Nanobody mutations against a DUF6922 domain-containing protein

The target is a DUF6922 domain-containing protein from Flavobacteriaceae.

Target sequence: MKKTVNILEKIPNYVFWDLDVTKLNIHKDSDVIISRILMFSDFSNYSDNILFLESLYTEETIKRVIIASTERISDEICSLTSKRYNTPIKSKFNKYVYL

Starting nanobody, numbered sequentially like the target, with no antibody scheme: QVQLVESGGGVVQPGRSLRLSCAASGSISGILVMGWYRQAPGKQRELVASIIISEDGTNYADSVKGRFTISRDNSKNTMYLQMNSLKPEDTAVYYCYALELLSGSSSRLKPYYYWGQGTQVTVSS

A model of the two together, with the target as the first chain:
Amino acid sequence: MKKTVNILEKIPNYVFWDLDVTKLNIHKDSDVIISRILMFSDFSNYSDNILFLESLYTEETIKRVIIASTERISDEICSLTSKRYNTPIKSKFNKYVYL
Amino acid sequence: QVQLVESGGGVVQPGRSLRLSCAASGSISGILVMGWYRQAPGKQRELVASIIISEDGTNYADSVKGRFTISRDNSKNTMYLQMNSLKPEDTAVYYCYALELLSGSSSRLKPYYYWGQGTQVTVSS
Repeated sequence: MKKTVNILEKIPNYVFWDLDVTKLNIHKDSDVIISRILMFSDFSNYSDNILFLESLYTEETIKRVIIASTERISDEICSLTSKRYNTPIKSKFNKYVYL
Repeated sequence: QVQLVESGGGVVQPGRSLRLSCAASGSISGILVMGWYRQAPGKQRELVASIIISEDGTNYADSVKGRFTISRDNSKNTMYLQMNSLKPEDTAVYYCYALELLSGSSSRLKPYYYWGQGTQVTVSS
């Protein structure tokens, strides 16, 4: 019986619904972890989610990941994070691509 | 309840070293992350270093990489921050923190932070 609790297993199941959480590494897979938690964030849970991420990752890491992310992170969350870190973050939903 | 007690701060000249300690006590079995924040006068609080309790994983701010090292002594429930090659810009109050997730909610994250009182580090010539 394992005595160690994997912190990722305490994250709600829907965040990593398509992944084997036991194979995720917090440091190697920071791109996925940050992007997914932010993708499933909305106005009501953003404060808790971003504070949790900041307990694991530096502001610089979080900024780098959200800027480069291809996940469907809402414009609301991009805006909130842009304001929080005083850093431009482009929309993940470029309307010219879909037209 | 979790109690965190910092020690080891002080006044030092640039280029010198300090070692901060954070002793944890109380109901600590649920702690998932421990680490250090710092806050300089007139600046926002920033993460310096963190360590994930369940695995051997550390994270550092870019400004301290290569100079600071976070470590733990599990037998004493104590976390350390070794600060080498200190610079004036490292001057700040350093806060130990610990994180747990309350209630294990299946629908939402509920992070809870415990904070130490802070210890002053001053680097000046």

All structures and binding outcomes here are computed predictions, and none has been measured.

1. The starting nanobody is the first baseline. Its Pro111, in CDR3, rests against target Asp48. Is the Pro111Asn variant predicted to bind more strongly or more weakly? More weakly, so the baseline stays. No reliable binding pose emerges. Proline restricts the backbone and offers a small nonpolar surface, and asparagine may fall short because it does neither.

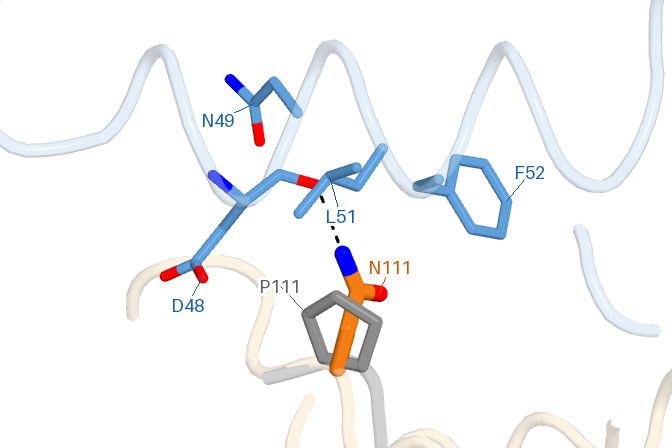
Pro111Asn near target Asp48, Asn49, Leu51 and Phe52, with the old side chain gray, the new one orange and target residues blue. Only one of the repeated predictions is pictured each time, with dashes for its possible hydrogen bonds; the text follows the consensus of the predictions, so the two can differ.

2. Binder Ser54, in CDR2, only grazes the target from Thr4 to Ile7. How should Ser54Arg rank against the baseline in predicted binding? Below it, and the mutation is dropped. The variant cannot be placed on the target with confidence. A long, charged side chain may be hard to accommodate where a small serine suffices.

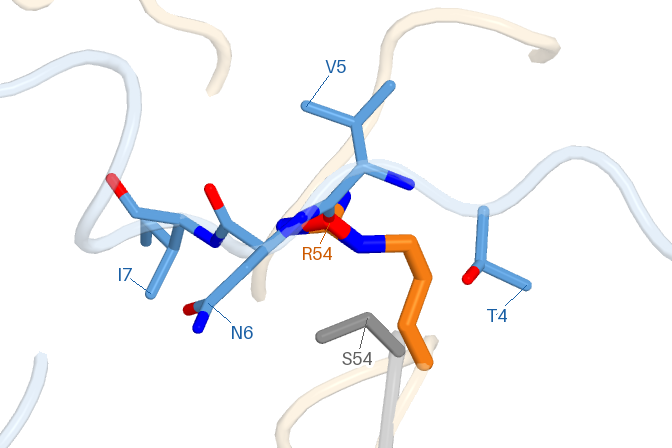
Ser54Arg beside target Thr4, Val5, Asn6 and Ile7.

3. Leu99 in the binder's CDR3 packs against Phe52 and Ser55 on a target helix. Does Leu99Ile compromise predicted recognition of the target? Yes, so leucine stays. The modelled pose becomes uncertain. Isoleucine is just as large and hydrophobic but branches closer to the backbone, which suggests that shape matters here.

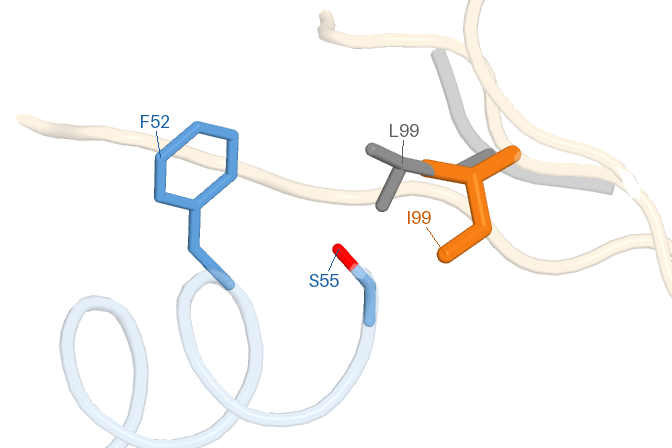
Leu99Ile beside target Phe52 and Ser55.

4. Binder Tyr113, in CDR3, lies against target Leu51 and Ser55 and hydrogen-bonds to the Leu51 backbone. Is predicted binding stronger or weaker with Tyr113Phe? Stronger, and this variant becomes the baseline. Phenylalanine gives up the hydrogen bond but still packs on both residues. The ring seems to be the useful part, and the hydroxyl's bond may not repay the cost of taking it out of water.

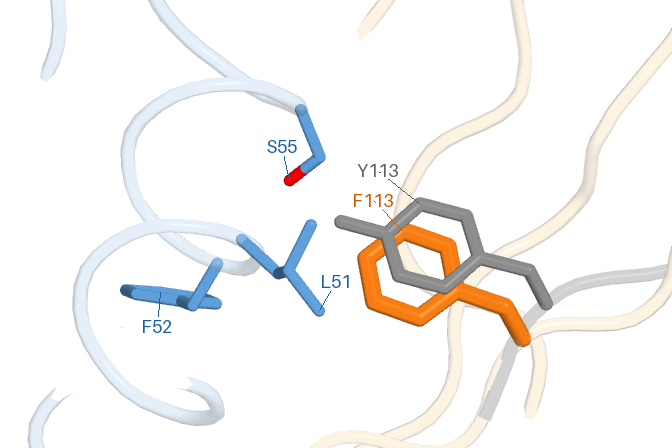
Tyr113Phe beside target Leu51, Phe52 and Ser55.

5. In the binder, CDR2's Asn59 hydrogen-bonds to the backbone of target Leu56, while CDR3's Leu101 touches target Lys10 and Phe52. Where does a variant with both Asn59Val and Leu101Ile rank in predicted binding? Above the baseline, and both mutations carry forward. Val59 trades the hydrogen bond for packing on Leu56, and Ile101 keeps the same partners as leucine. A nonpolar neighbor plausibly suits Leu56, but neither mutation is tested alone, so neither can take the credit.

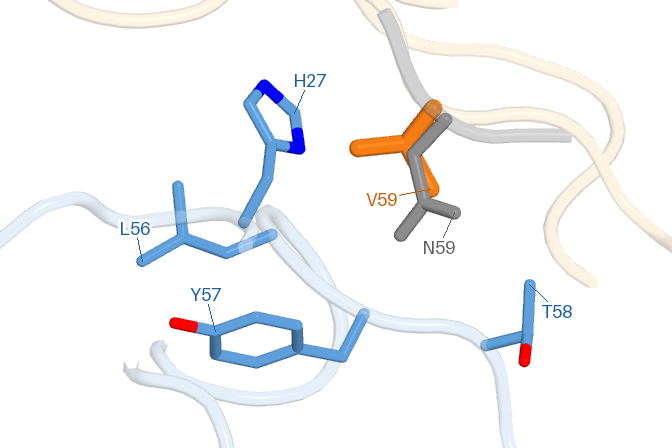
Asn59Val beside target His27, Leu56, Tyr57 and Thr58.

6. Binder Leu109, in CDR3, sits against target Pro12 and Phe52. Is Leu109Val expected to impair recognition? Yes, severely, and the baseline is unchanged. No dependable pose is found. Valine is still hydrophobic, but it is shorter and branches earlier, so it probably cannot fill the space between these nonpolar target residues.

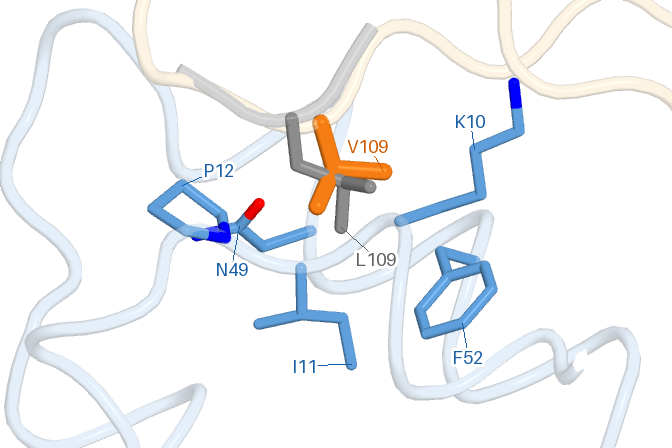
Leu109Val among target Lys10, Ile11, Pro12, Asn49 and Phe52.

7. Binder Tyr97, at the base of CDR3, hydrogen-bonds to the backbone of target Ser55 in the starting design, but only packs against that residue in the baseline. Does Tyr97Phe give stronger or weaker predicted binding? Stronger, making this the new baseline. Phe97 keeps the contact with Ser55. As at position 113, the likely explanation is that the ring does the work and the hydroxyl is an unneeded polar group at the interface.

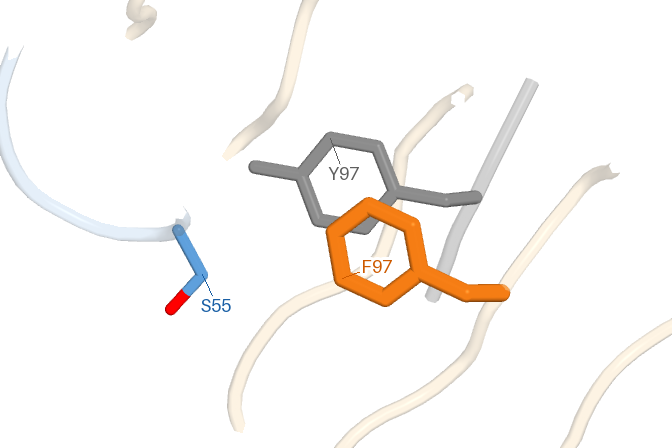
Tyr97Phe beside target Ser55.

8. Binder Leu99 now leans mainly on target Phe52. How should Leu99Lys rank against the baseline in modelled binding? Far below, so it is discarded. The variant has no convincing pose. Lysine would bring a charge to a nonpolar contact, which is probably costly. Taken with the isoleucine result, this suggests that the site needs both the hydrophobicity and the shape of leucine.

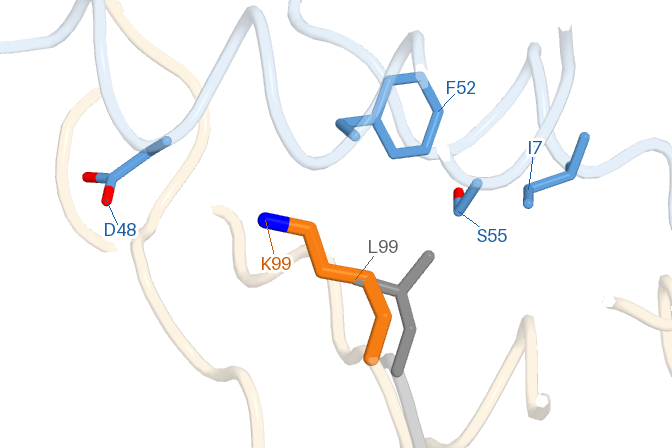
Leu99Lys with target Ile7, Asp48, Phe52 and Ser55.

9. In the baseline, binder Ser54 just brushes target Val5. Does Ser54Leu compromise predicted recognition? Yes, and serine is retained. Leucine makes only glancing contact with target Thr4 and Val5, so its added bulk buys no real packing. Since arginine also fares worse, a small side chain seems the better fit, though these light contacts say little about why.

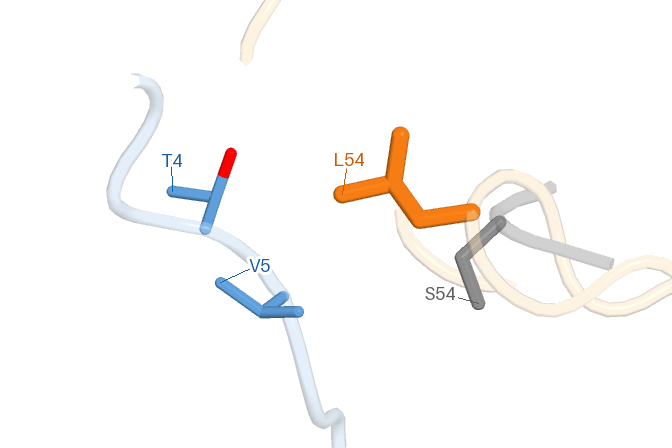
Ser54Leu beside target Thr4 and Val5.

10. Binder Leu109 nestles among target Ile11, Pro12, Ile37 and Phe52 in the current model. Is the Leu109Gln variant expected to bind more strongly or more weakly? Much more weakly, and it is set aside. Its position on the target is unresolved. Glutamine has enough length, but its amide would likely be shielded from water by side chains that offer no hydrogen bonds in return.

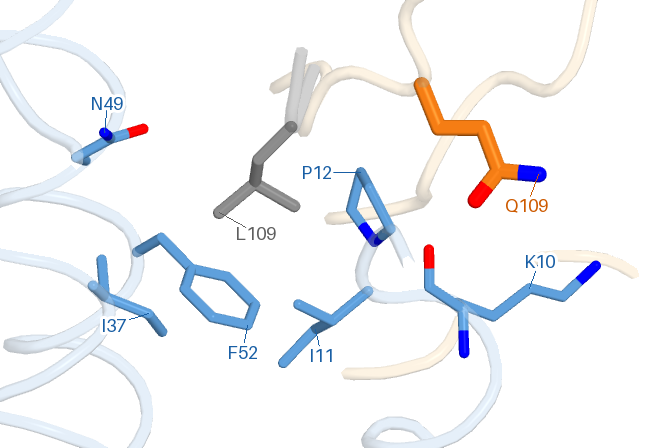
Leu109Gln, superimposed on the earlier design's pose, with target Lys10, Ile11, Pro12, Ile37, Asn49 and Phe52.

11. Binder Ile28, in CDR1, has no consistent contact with the target. Where should Ile28Thr rank in predicted binding? Above the baseline, which it replaces. Threonine has no steady partner on the target either. Elsewhere, binder framework residue Tyr37 gains a hydrogen bond to target Glu54, while binder Ile52 loses its packing on target Ile26 and binder Leu109 loses its packing on target Phe52. The effect is presumably indirect, and the contacts do not clearly explain it.

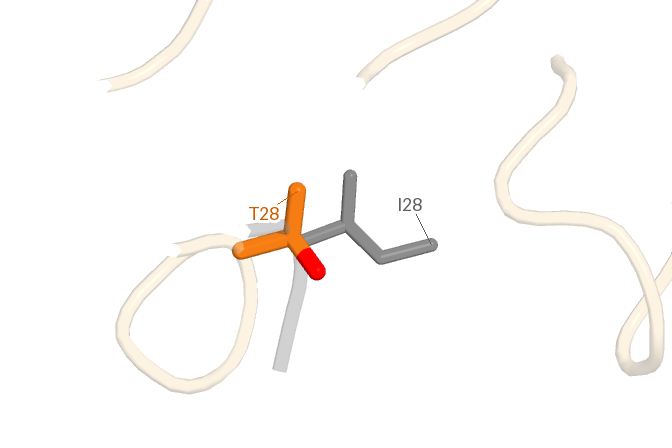
Ile28Thr, with no target residue close enough to be drawn.

12. Arg108 in the binder's CDR3 reaches a target loop, forming a salt bridge with Asp42, hydrogen-bonding to Ser44 and lying against Asn45. Does Arg108Leu harm predicted recognition? Yes, greatly, so arginine stays. Leucine packs on target Pro12, Phe40 and Asn49 instead. The binder regains the two packing contacts lost in the previous variant, but its Tyr37 lets go of target Leu51 and Glu54, and its Ser50 stops packing on target Ser55. The new nonpolar contacts apparently cannot replace a positive charge matched to an acidic, polar loop.

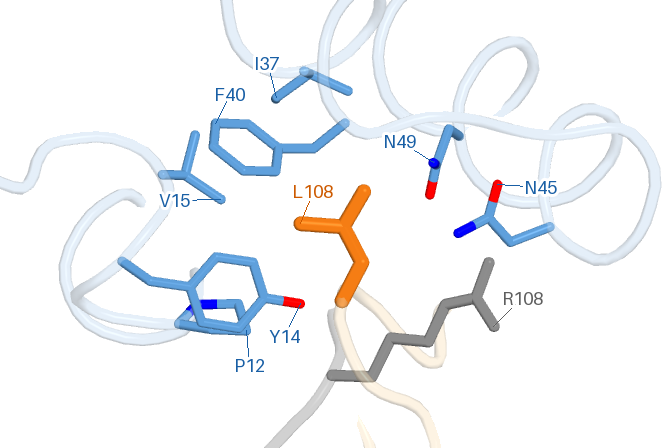
Arg108Leu with target Pro12, Tyr14, Val15, Ile37, Phe40, Asn45 and Asn49.

13. The binder's Leu32, in CDR1, packs on target Ile7 and Lys10. Its Ser50, in CDR2, sits against target Ser55 and hydrogen-bonds to that residue's backbone. Do Leu32Phe and Ser50Arg together make predicted binding stronger or weaker? Far weaker, and neither is kept. The model offers no trustworthy pose. Both mutations enlarge a residue already touching the target, so crowding is plausible, but either or both could be responsible.

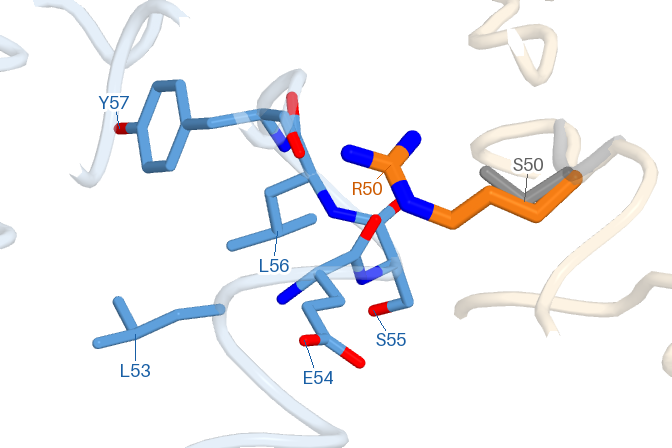
Ser50Arg, superimposed on the earlier design's pose, with target Leu53, Glu54, Ser55, Leu56 and Tyr57.

14. Binder Pro111 now touches target Phe52 as well as Asp48. How should Pro111Gln rank against the baseline in computed binding? Far below, so proline remains. Glutamine keeps both contacts and even adds a hydrogen bond to target Asn49, so the contacts alone do not explain the drop. With asparagine also unfavorable, proline's value may lie in holding CDR3 in shape.

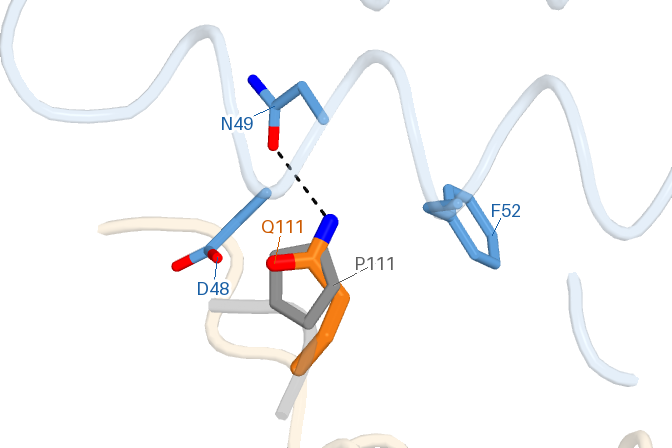
Pro111Gln beside target Asp48, Asn49 and Phe52.

15. Binder Leu109 currently packs on target Ile11, Pro12 and Ile37, and its backbone hydrogen-bonds to target Tyr14. Is recognition predicted to suffer with Leu109Ile? Yes, and the baseline holds. Isoleucine keeps Ile11 and Ile37 and picks up Phe52, but loses Pro12, and the bond to Tyr14 passes to binder Ser107. Farther away, binder Ile52 and Phe113 gain packing on target Ile26 and Ser55 respectively, while binder Tyr37 loses target Leu51 and Glu54, and binder Ser50 loses its packing on target Ser55. The setback is smaller than with valine or glutamine, suggesting that hydrophobic bulk supplies much of the fit and leucine's shape the rest.

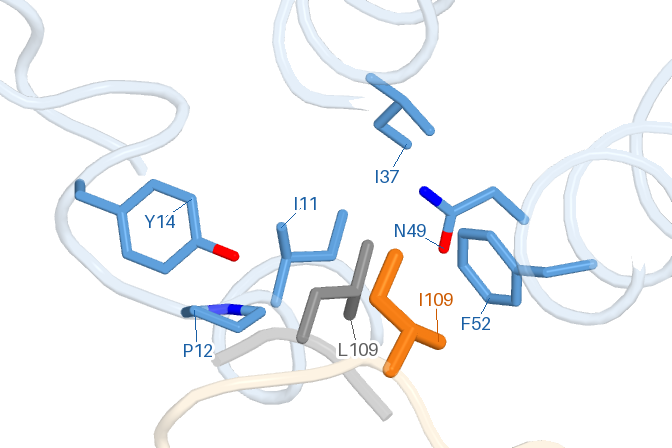
Leu109Ile among target Ile11, Pro12, Tyr14, Ile37, Asn49 and Phe52.

16. Binder Glu55, in CDR2, lies against target His27 and hydrogen-bonds to it. Is the Glu55Phe variant predicted to be a stronger or weaker binder? Weaker, so glutamate is kept. The ring leaves His27 for target Asn6, Ile7 and Ile26, and binder Ser54 gains a hydrogen bond to the backbone of target Ile7. However, binder Ser50 and Val59 stop packing on target Ser55 and Thr58 respectively. The polar link to His27 may help seat CDR2 in a way that the ring cannot.

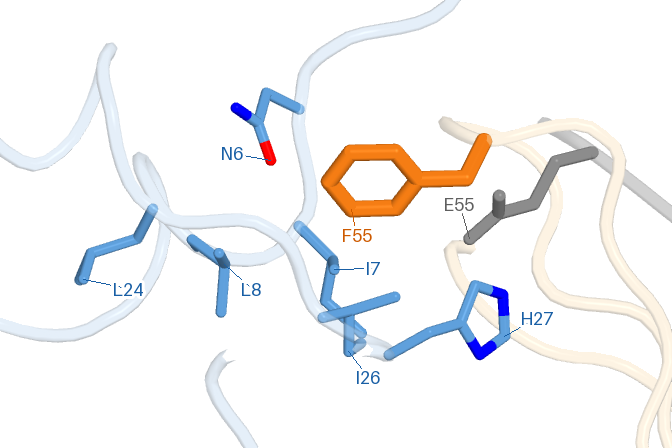
Glu55Phe with target Asn6, Ile7, Leu8, Leu24, Ile26 and His27.

17. Binder Ser107, in CDR3, makes only faint contact with target Pro12 and Tyr14. Where does Ser107Leu rank against the baseline in predicted binding? Far below, and it is not adopted. No pose can be assigned with confidence. Such light contacts do not account for so large a loss, but leucine may crowd the target or disturb the loop that positions binder Arg108 and Leu109.

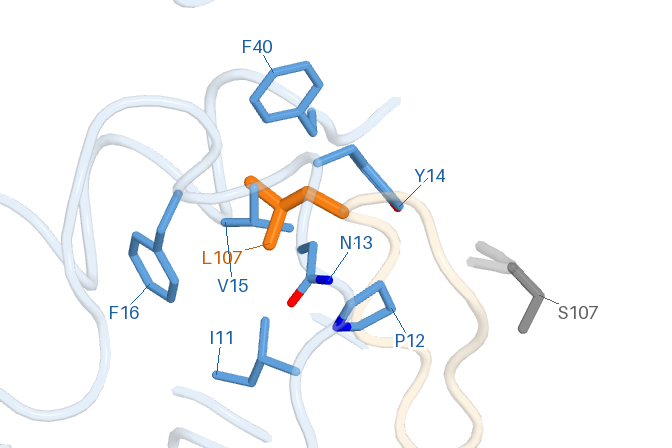
Ser107Leu, superimposed on the earlier design's pose, with target Ile11, Pro12, Asn13, Tyr14, Val15, Phe16 and Phe40.

The best design overall is variant 11, which carries Ile28Thr, Asn59Val, Tyr97Phe, Leu101Ile and Tyr113Phe. Its predicted binding is far better than that of the starting nanobody, although the modelled interface is only moderately certain.

Final sequence: QVQLVESGGGVVQPGRSLRLSCAASGSTSGILVMGWYRQAPGKQRELVASIIISEDGTVYADSVKGRFTISRDNSKNTMYLQMNSLKPEDTAVYYCFALEILSGSSSRLKPYFYWGQGTQVTVSS

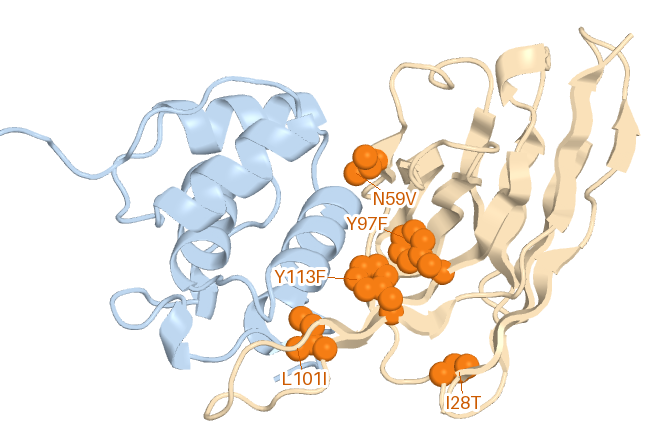
The whole final complex, with the target pale blue, the binder pale orange and the side chains that differ from the start shown as orange spheres.

The predictions favor a well-fitted nonpolar surface against the target helix bearing Leu51, Phe52, Ser55 and Leu56. Binder Phe97, Leu99, Ile101, Pro111 and Phe113 cover it from CDR3, joined by Ile52 and Val59 from CDR2, while binder Leu32 meets target Ile7 and Lys10. Phenylalanine is preferred to tyrosine at binder positions 97 and 113. Leucine is the best residue tried at 99 and at 109, where it fits among target Ile11, Pro12 and Ile37.

The predictions also favor keeping particular polar partners: binder Arg108 for target Asp42 and Ser44, and binder Glu55 for target His27. Hydrogen bonds from binder Tyr37 to target Glu54 and from binder Ser50 to the target Ser55 backbone accompany these, though their worth is not tested separately. Threonine is preferred to isoleucine at binder position 28, away from the interface. On this evidence, a binder should avoid polar, charged or beta-branched replacements for Leu99 and Leu109, amides in place of Pro111, hydrophobic substitutes for Arg108 and Glu55, bulky side chains at Ser54 and Ser107, and the pairing of Leu32Phe with Ser50Arg.